The target is pseudouridine synthase from Coriobacteriales.

Target sequence: MDAPQTDSNLEILYKDEYLLAVNKPAGIIVHADGTHEPSLTEAVCEKLRALESPSKIDLSQVQALNRLDRETTGIVLFSLKKETQAQFDQLIASKELSKEYLAAVKGTFEPNKVLIDKAIGKDRHDAQKMRISATGKPSQTEVRLIKVASSAQGQTQSLLLVNLLTGRKHQIRVHLSSLGFPLVGDTLYGGVSSLQRGAKKKHKAQPLMLHAYRVEFIHPVTSAKIVIKTDIPERFSYFGVTEVD

Starting minibinder sequence: GEFIYSLRYVIYSFAFLLDEARDHLEAGDMTAEAREIMKNMFFNLRRIAEEYLSEEELEKLKELAEEAWRVLNA

Folding the sequences together gives this model.
């Protein structure tokens, strides 16, 4: 049917010989999972095919170094050369790469800064969900309050800077929901907690307010200090914040 | 040195621990190892509570913490 098309809207945030960073839009998975739905990796390959001489790049070596959930936006890193991919994989595994997210949650977040240190495992009652599980895998998420504001509908919401210290599936979504501060727009974890039972309200269709905003590391090949950052997405503009320190 | 833990953090953490313990008991798969891990989490949450919460806040937590402990020893 349709061949994958170059996504002319796909934003490249950084590119060198070894590494590519793109700004992932919502609604696309990072790596194909055996379905026929398009993936970000395919879109990246189409973009690179349009921009590069075939003799300069081997598209079969393009591989994502990290993933974001389907509805999460922001920075995704790709290795462009197999010969150096392991160095980037080790950088990520050793926590020498800083990953920061912007998140908006319902309510007035407190305290100003917290380390959420709660293990995460699979939800054995819903195969698509993860949950807090003392017997799960160690998971650490650092959260700092940036700003409290009202949405267009008059609901109090908090903008957070989130530093991932581990990278478990759905980690930010599960950790924030586990404190009673689900992400705005999270249809999977945005339900009531046991402590908030009785407050039932239909969620309107809203984009997930989670965005991979900034990545910092020492480039393992060139030894340069690399900072990759997006603009703050428009859906966050009501907080009145244009840059985060 | 600047993390702060609130009553909300502690209450929700105990509530999730209690929920997990009950889930294992209902399924009949509470192993000795799982129970020990959950008890260690209980003690860590108690230490956080004692360090960061006022006496008034600790009183609000009391029933939940007692229930969690009872279920972990069931």
């Amino acid at each position: 049917m349709d061949a994958p098309q170059t996504d002319s809207n796909l934003e490249i945030l950084y590119k060198d010989e070894y590494l590519l960073a793109v700004n992932k839009p919502a609604g696309i998975i990072v790596h194909a999972d055996g379905t026929h739905e398009p993936s970000l990796t395919e879109a990246v390959c189409e973009k690179l095919r349009a921009l590069e001489s075939p003799s300069k790049i081997d598209l079969s070596q393009v591989q994502a170094l990290n993933r974001l959930d389907r509805e999460t936006t922001g920075i995704v890193l790709f290795s462009l050369k197999k010969e150096t991919q392991a160095q980037f994989d080790q950088l990520i595994a050793s926590k020498e790469l800083s990953k920061e997210y912007l998140a908006a949650v319902k309510g007035t977040f407190e305290p100003n800064k917290v380390l959420i240190d709660k293990a995460i495992g699979k939800d054995r009652h819903d195969a698509q969900k993860m949950r807090i599980s003392a017997t799960g895998k160690p998971s650490q998420t650092e959260v700092r309050l940036i700003k409290v504001a009202s949405s267009a509908q008059g609901q109090t919401q908090s903008l957070l800077l989130v530093n991932l210290l581990t990278g478990r599936k759905h980690q930010i979504r599960v950790h924030l929901s586990s404190l009673g501060f689900p992400l705005v727009g999270d249809t999977l974890y945005g339900g009531v907690s046991s402590l908030q039972r009785g407050a039932k309200k239909k969620h309107k269709a809203q984009p997930l307010m989670l965005h991979a905003y900034r990545v910092e590391f020492i480039h393992p090949v060139t030894s340069a200090k690399i900072v990759i950052k997006t603009d703050i997405p428009e859906r966050f503009s009501y907080f009145g914040v244009t840059e985060v320190d | 040195g600047e993390f702060i833990y609130s009553l909300r953090y502690v209450i929700y953490s105990f509530a999730f621990l209690l929920d997990e313990a009950r889930d294992h008991l209902e399924a009949g798969d509470m192993t000795a190892e799982a129970r020990e891990i959950m008890k260690n989490m209980f003690f860590n949450l108690r230490r956080i509570a004692e360090e960061y919460l006022s006496e008034e806040e600790l009183e609000k937590l009391k029933e939940l913490a007692e229930e969690a402990w009872r279920v972990l020893n069931a």

All structures and changes in binding described here are computed predictions, and none has been checked by measurement.

## Trial 1: D19N

Q: What happens to binding if the starting design, our first reference, takes on D19N?

A: It is predicted to get much weaker. Binder D19, in helix 1, forms a salt bridge with target R131, and with N19 the binder has no reliable placement. Asparagine is similar in shape but neutral, which suggests that the charge matters.

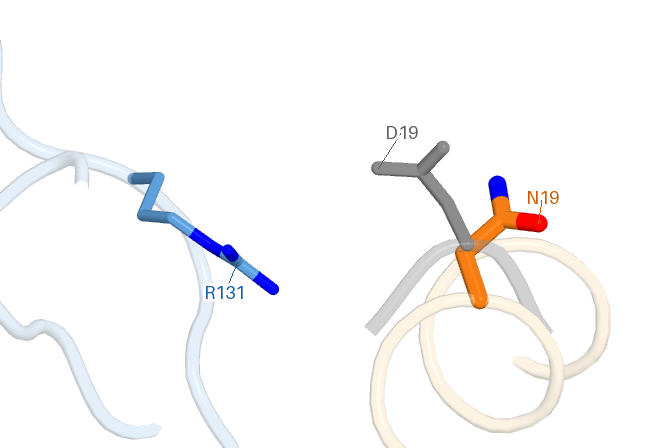
D19N beside target R131, with the old side chain gray, the new one orange and the target blue. In every panel, a dashed line is a polar contact in that particular model; the text follows the consensus of the predictions, so the two can differ.

## Trial 2: E2D and D19K

Q: Is the variant with E2D and D19K a stronger or weaker binder than the reference?

A: Far weaker, by prediction. Binder E2 and D19 form salt bridges with target K113 and R131, respectively, while the variant's contacts are uncertain. Lysine could repel target R131, though the shorter acid at binder position 2 may also contribute.

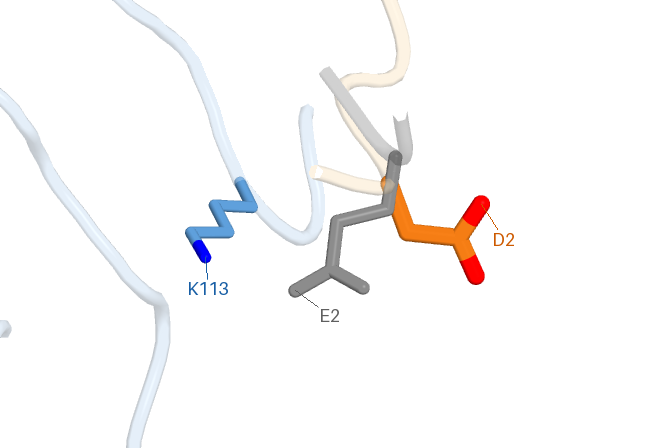
E2D shown with target K113.

## Trial 3: S13W and D23E

Q: How would binding shift if the binder took on S13W and D23E?

A: It is expected to weaken sharply. In helix 1, binder S13 hydrogen-bonds to target K118, and binder D23 engages target R124 and H125. No dependable complex emerges for the variant. Tryptophan may be too bulky, or glutamate too long to preserve aspartate's geometry.

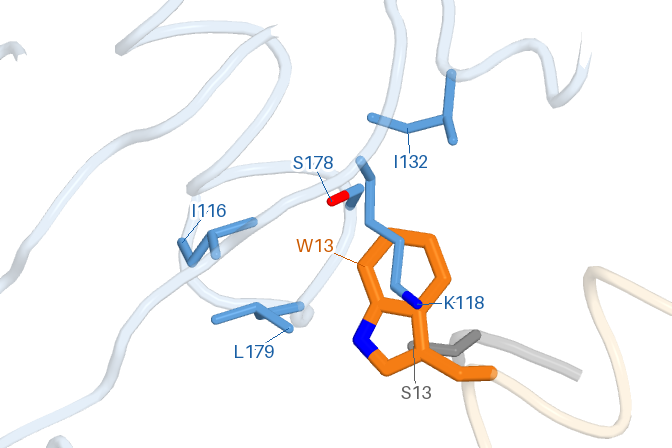
S13W among target I116, K118, I132, S178 and L179.

## Trial 4: F3Y and I4V

Q: Good or bad for binding: F3Y with I4V?

A: Good, the prediction says, and this variant becomes the reference. In the binder's opening loop, Y3 still lies against target K113, V114, L115 and E142, and adds a hydrogen bond to E142. Binder V4 preserves the contact with target P111 and the backbone hydrogen bond to target K113. The new hydroxyl is a plausible cause, but neither substitution is tested alone.

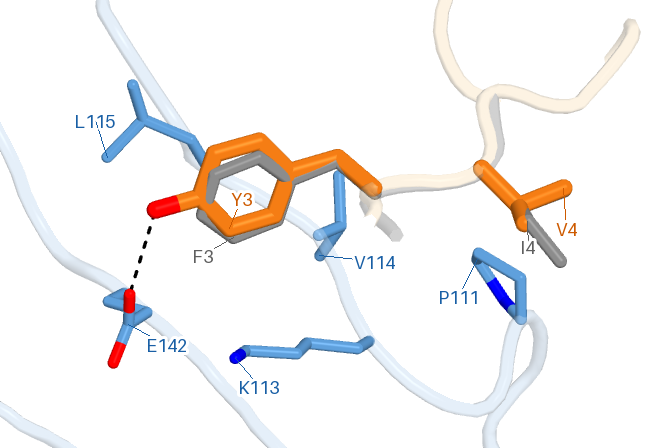
F3Y and I4V with target P111, K113, V114, L115 and E142.

## Trial 5: Y3T and S13Q

Q: Would Y3T with S13Q make a stronger or a weaker candidate for binding?

A: Much weaker, as modelled. The substitutions replace binder Y3, whose ring covers part of a target strand, and binder S13, which hydrogen-bonds to target K118. The variant cannot be placed with confidence. Threonine may cover too little surface, or glutamine may need too much room.

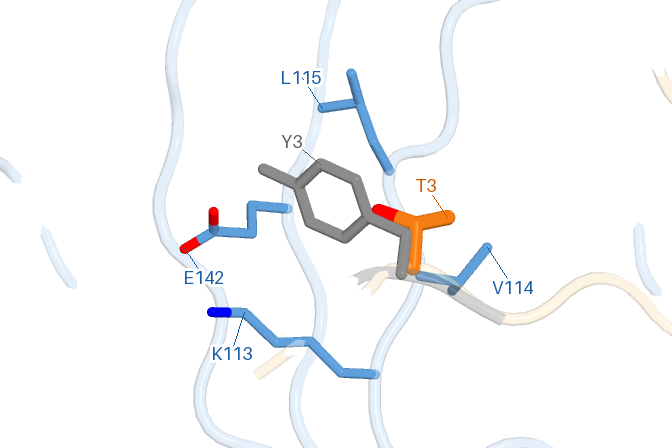
Y3T laid onto the earlier design's pose, with target K113, V114, L115 and E142.

## Trial 6: Y9R and A34D

Q: Which tag fits the variant with Y9R and A34D: better, worse or tie?

A: Worse, by a wide predicted margin. Binder Y9 nestles against target V114, I116, K118 and L179, whereas binder A34, in helix 2, only grazes target T135. The variant's placement is unresolved. A charged arginine probably suits that largely hydrophobic patch poorly, although A34D may share the blame.

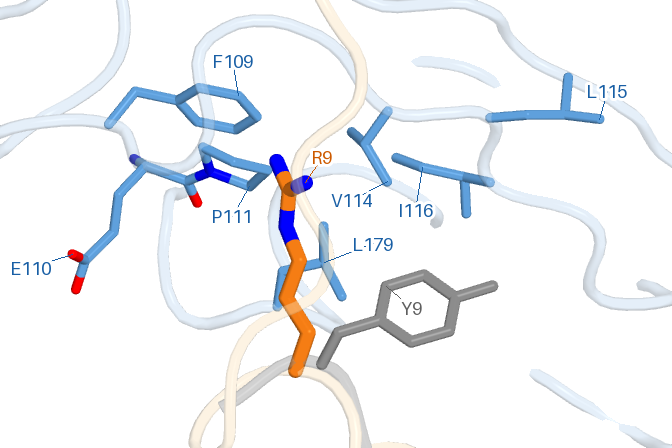
Y9R laid onto the earlier design's pose, with target residues including V114, I116 and L179.

## Trial 7: D23Q and D29Q

Q: What happens to binding if we go with D23Q and D29Q?

A: Predicted binding gets far weaker. Both binder aspartates form salt bridges with target R124, and D23 also hydrogen-bonds to target H125. Binder Q23 merely brushes target R124 and R131, and binder Q29 makes no lasting contact. Other contacts shift too, including a new salt bridge from binder E20 to target R131. Losing both acids around target R124 is the likely cost.

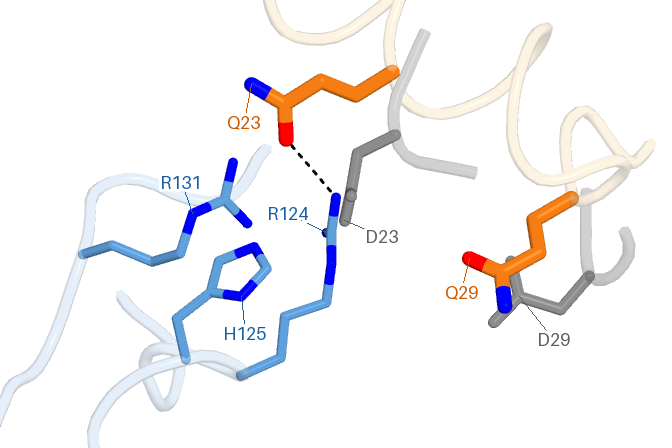
D23Q and D29Q with target R124, H125 and R131.

## Trial 8: F16R and I37Y

Q: Is the variant with F16R and I37Y a stronger or weaker binder than the reference?

A: It is computed to be much weaker. Binder F16 rests on target I132 and S178, and binder I37 on target A134, but the variant finds no convincing fit. A charge beside target I132 or a large ring beside target A134 could each be responsible.

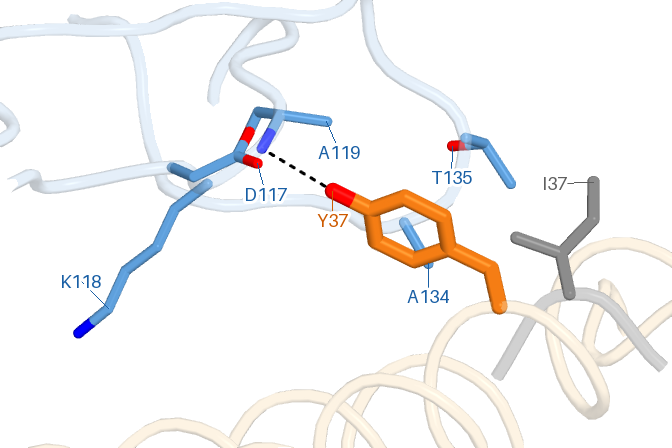
I37Y with target D117, K118, A119, A134 and T135.

## Trial 9: D23S and D29E

Q: How would binding shift with D23S and D29E?

A: It would likely weaken greatly, according to the prediction. Binder E29 keeps the salt bridge to target R124, but binder S23 offers that arginine only a hydrogen bond and loses target H125. Contacts elsewhere shift as in trial 7. An acid at binder position 29 apparently cannot stand in for D23.

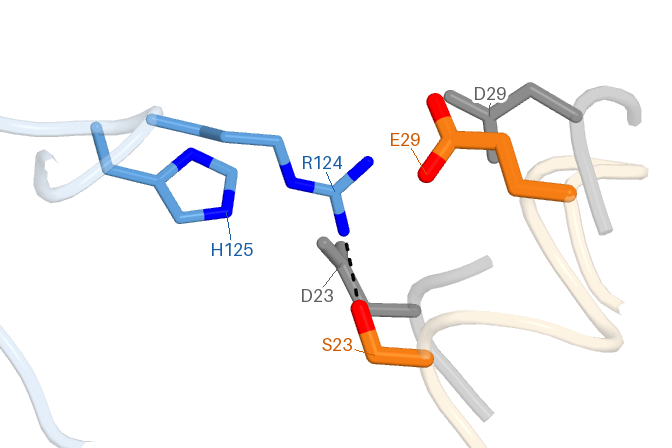
D23S and D29E with target R124 and H125.

## Trial 10: R8I

Q: Good or bad for binding: R8I?

A: Bad, as predicted binding falls. Binder R8, in helix 1, hydrogen-bonds to the backbone of target L179 and leans on target F181. Isoleucine only skims target L179, probably because it is shorter and its side chain cannot donate a hydrogen bond.

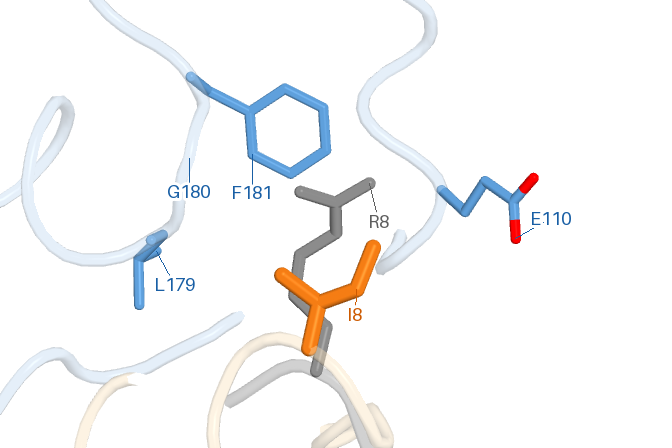
R8I with target E110, L179, G180 and F181.

## Trial 11: Y5Q

Q: Would the Y5Q variant be a stronger or a weaker candidate for binding?

A: Far weaker, it seems from the prediction. Binder Y5 sits against target V114 and hydrogen-bonds to the backbone of target L115. Glutamine hardly reaches either, and binder V4 loses its contact with target P111. The ring may help seat the whole opening loop.

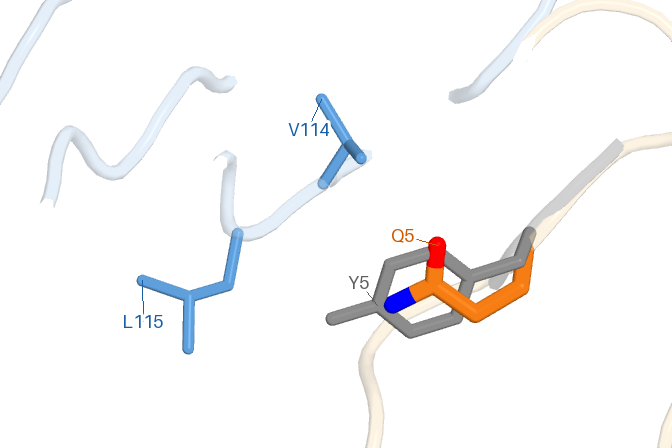
Y5Q with target V114 and L115.

## Trial 12: A27Q and D29T

Q: Better, worse or tie for A27Q with D29T?

A: Worse, as computed. Binder position 27 has only a glancing contact with target R124 either way, while D29T gives up a salt bridge to it. Binder D23 also loses hydrogen bonds to target R124 and H125, though binder E20 gains one to the backbone of target T135. The missing loop charge is the likelier cause.

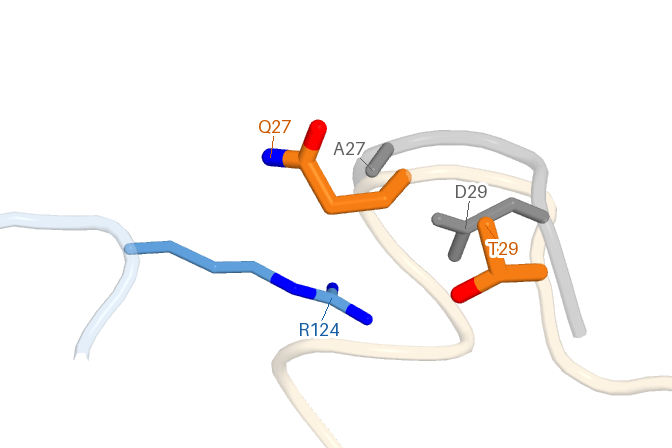
A27Q and D29T with target R124.

## Trial 13: E20T and H24Q

Q: What happens to binding if we go with E20T and H24Q?

A: It is predicted to drop steeply. Binder E20 hydrogen-bonds to target S133, T135 and the backbone of A134, while binder H24 scarcely meets target R124. The variant yields no trustworthy arrangement. Threonine may be too short to span glutamate's network, although H24Q cannot be excluded.

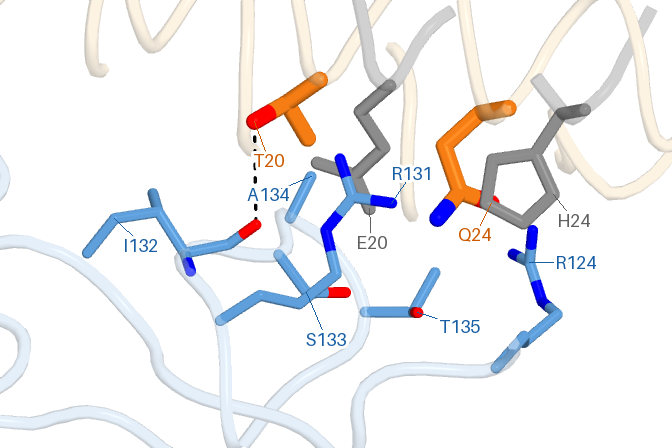
E20T and H24Q with target R124, R131, I132, S133, A134 and T135.

## Trial 14: M41E

Q: Is the M41E variant a stronger or weaker binder than the reference?

A: Far stronger in the prediction, and it becomes the reference. Binder M41, in helix 2, has no consistent target contact, whereas E41 settles against target A134. Binder E20 gains a hydrogen bond to the backbone of target T135, and binder Y12 loses contact with target S178. Attraction to nearby target K118 may help explain so large a gain.

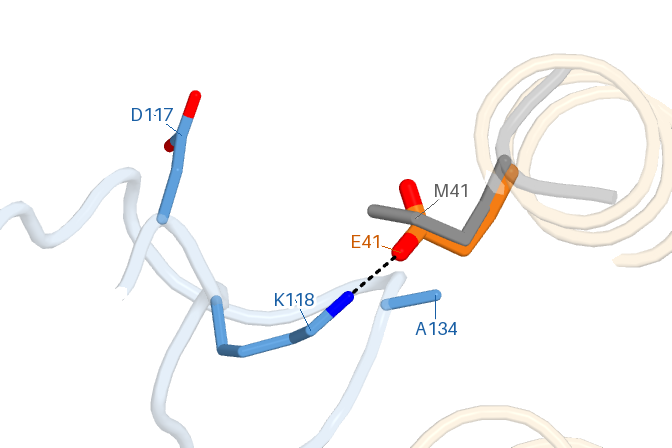
M41E with target D117, K118 and A134.

## Trial 15: F16N and L45I

Q: How would binding shift if the binder took on F16N and L45I?

A: It is expected to strengthen, so both join the reference. Binder F16 lies against target I132 and S178; N16 keeps the first contact and hydrogen-bonds to the backbone of the second. Binder I45 just reaches target K118, where L45 has no stable contact. Binder R8 gains a hydrogen bond to the backbone of target G180, while binder Y9 and D23 each lose a hydrogen bond. A small amide may suit this partly polar spot, but its effect is not isolated.

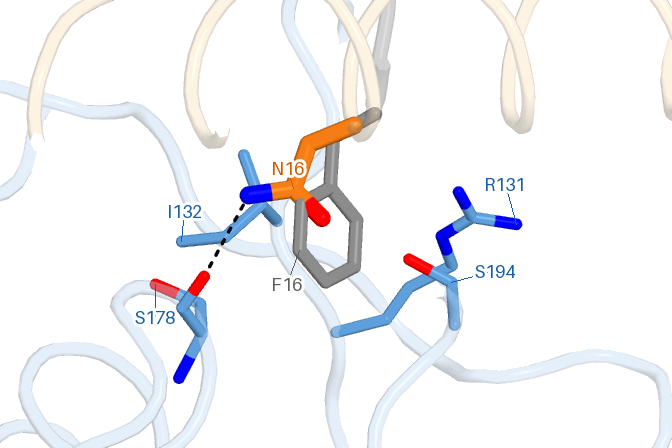
F16N with target R131, I132, S178 and S194.

## Trial 16: V4L

Q: Good or bad for binding: V4L?

A: Neither; predicted binding is about level, and the reference keeps V4. Both binder residues touch target P111 and form a backbone-to-backbone hydrogen bond with target K113. That bond needs no particular side chain, which may explain the tolerance.

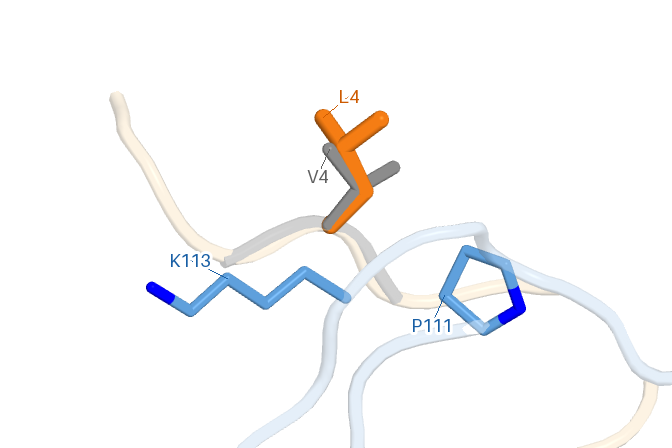
V4L with target P111 and K113.

## What the predictions favor

The best design carries F3Y, I4V, F16N, M41E and L45I, and is predicted to bind far better than the start.

Final sequence: GEYVYSLRYVIYSFANLLDEARDHLEAGDMTAEAREIMKNEFFNIRRIAEEYLSEEELEKLKELAEEAWRVLNA

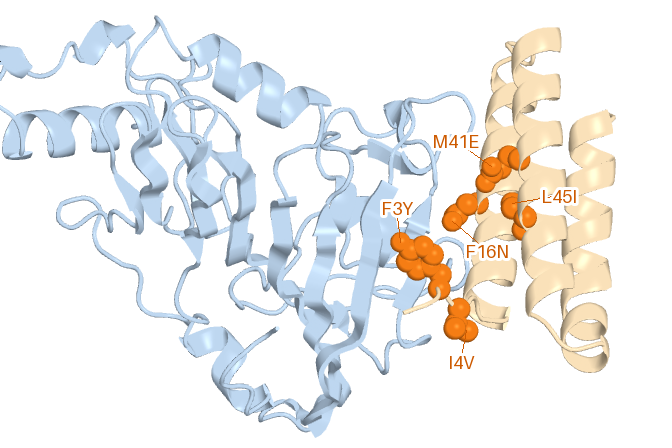
The final complex, with the target pale blue, the binder pale orange and side chains that differ from the start as orange spheres.

In the binder's opening loop, the predictions favor tyrosines at 3 and 5 against the target strand, with valine or leucine between them. Along helix 1, they favor the reach of R8, the ring of Y9, a small S13 and a neutral N16. Several of these preferences rest on paired substitutions and remain tentative.

They also favor well-placed acids on the binder: E20 against the target's S133 to T135 loop, D23 and D29 around target R124, and E41, which forms a salt bridge with target K118 in the final complex. Binder D19 appears worth keeping, although its bridge to target R131 is not among the final contacts. The changes to avoid, by these predictions, are neutralizing or reversing those acids, shortening R8 to isoleucine, and trading the tyrosines at 3, 5 and 9 for non-aromatic polar or charged side chains.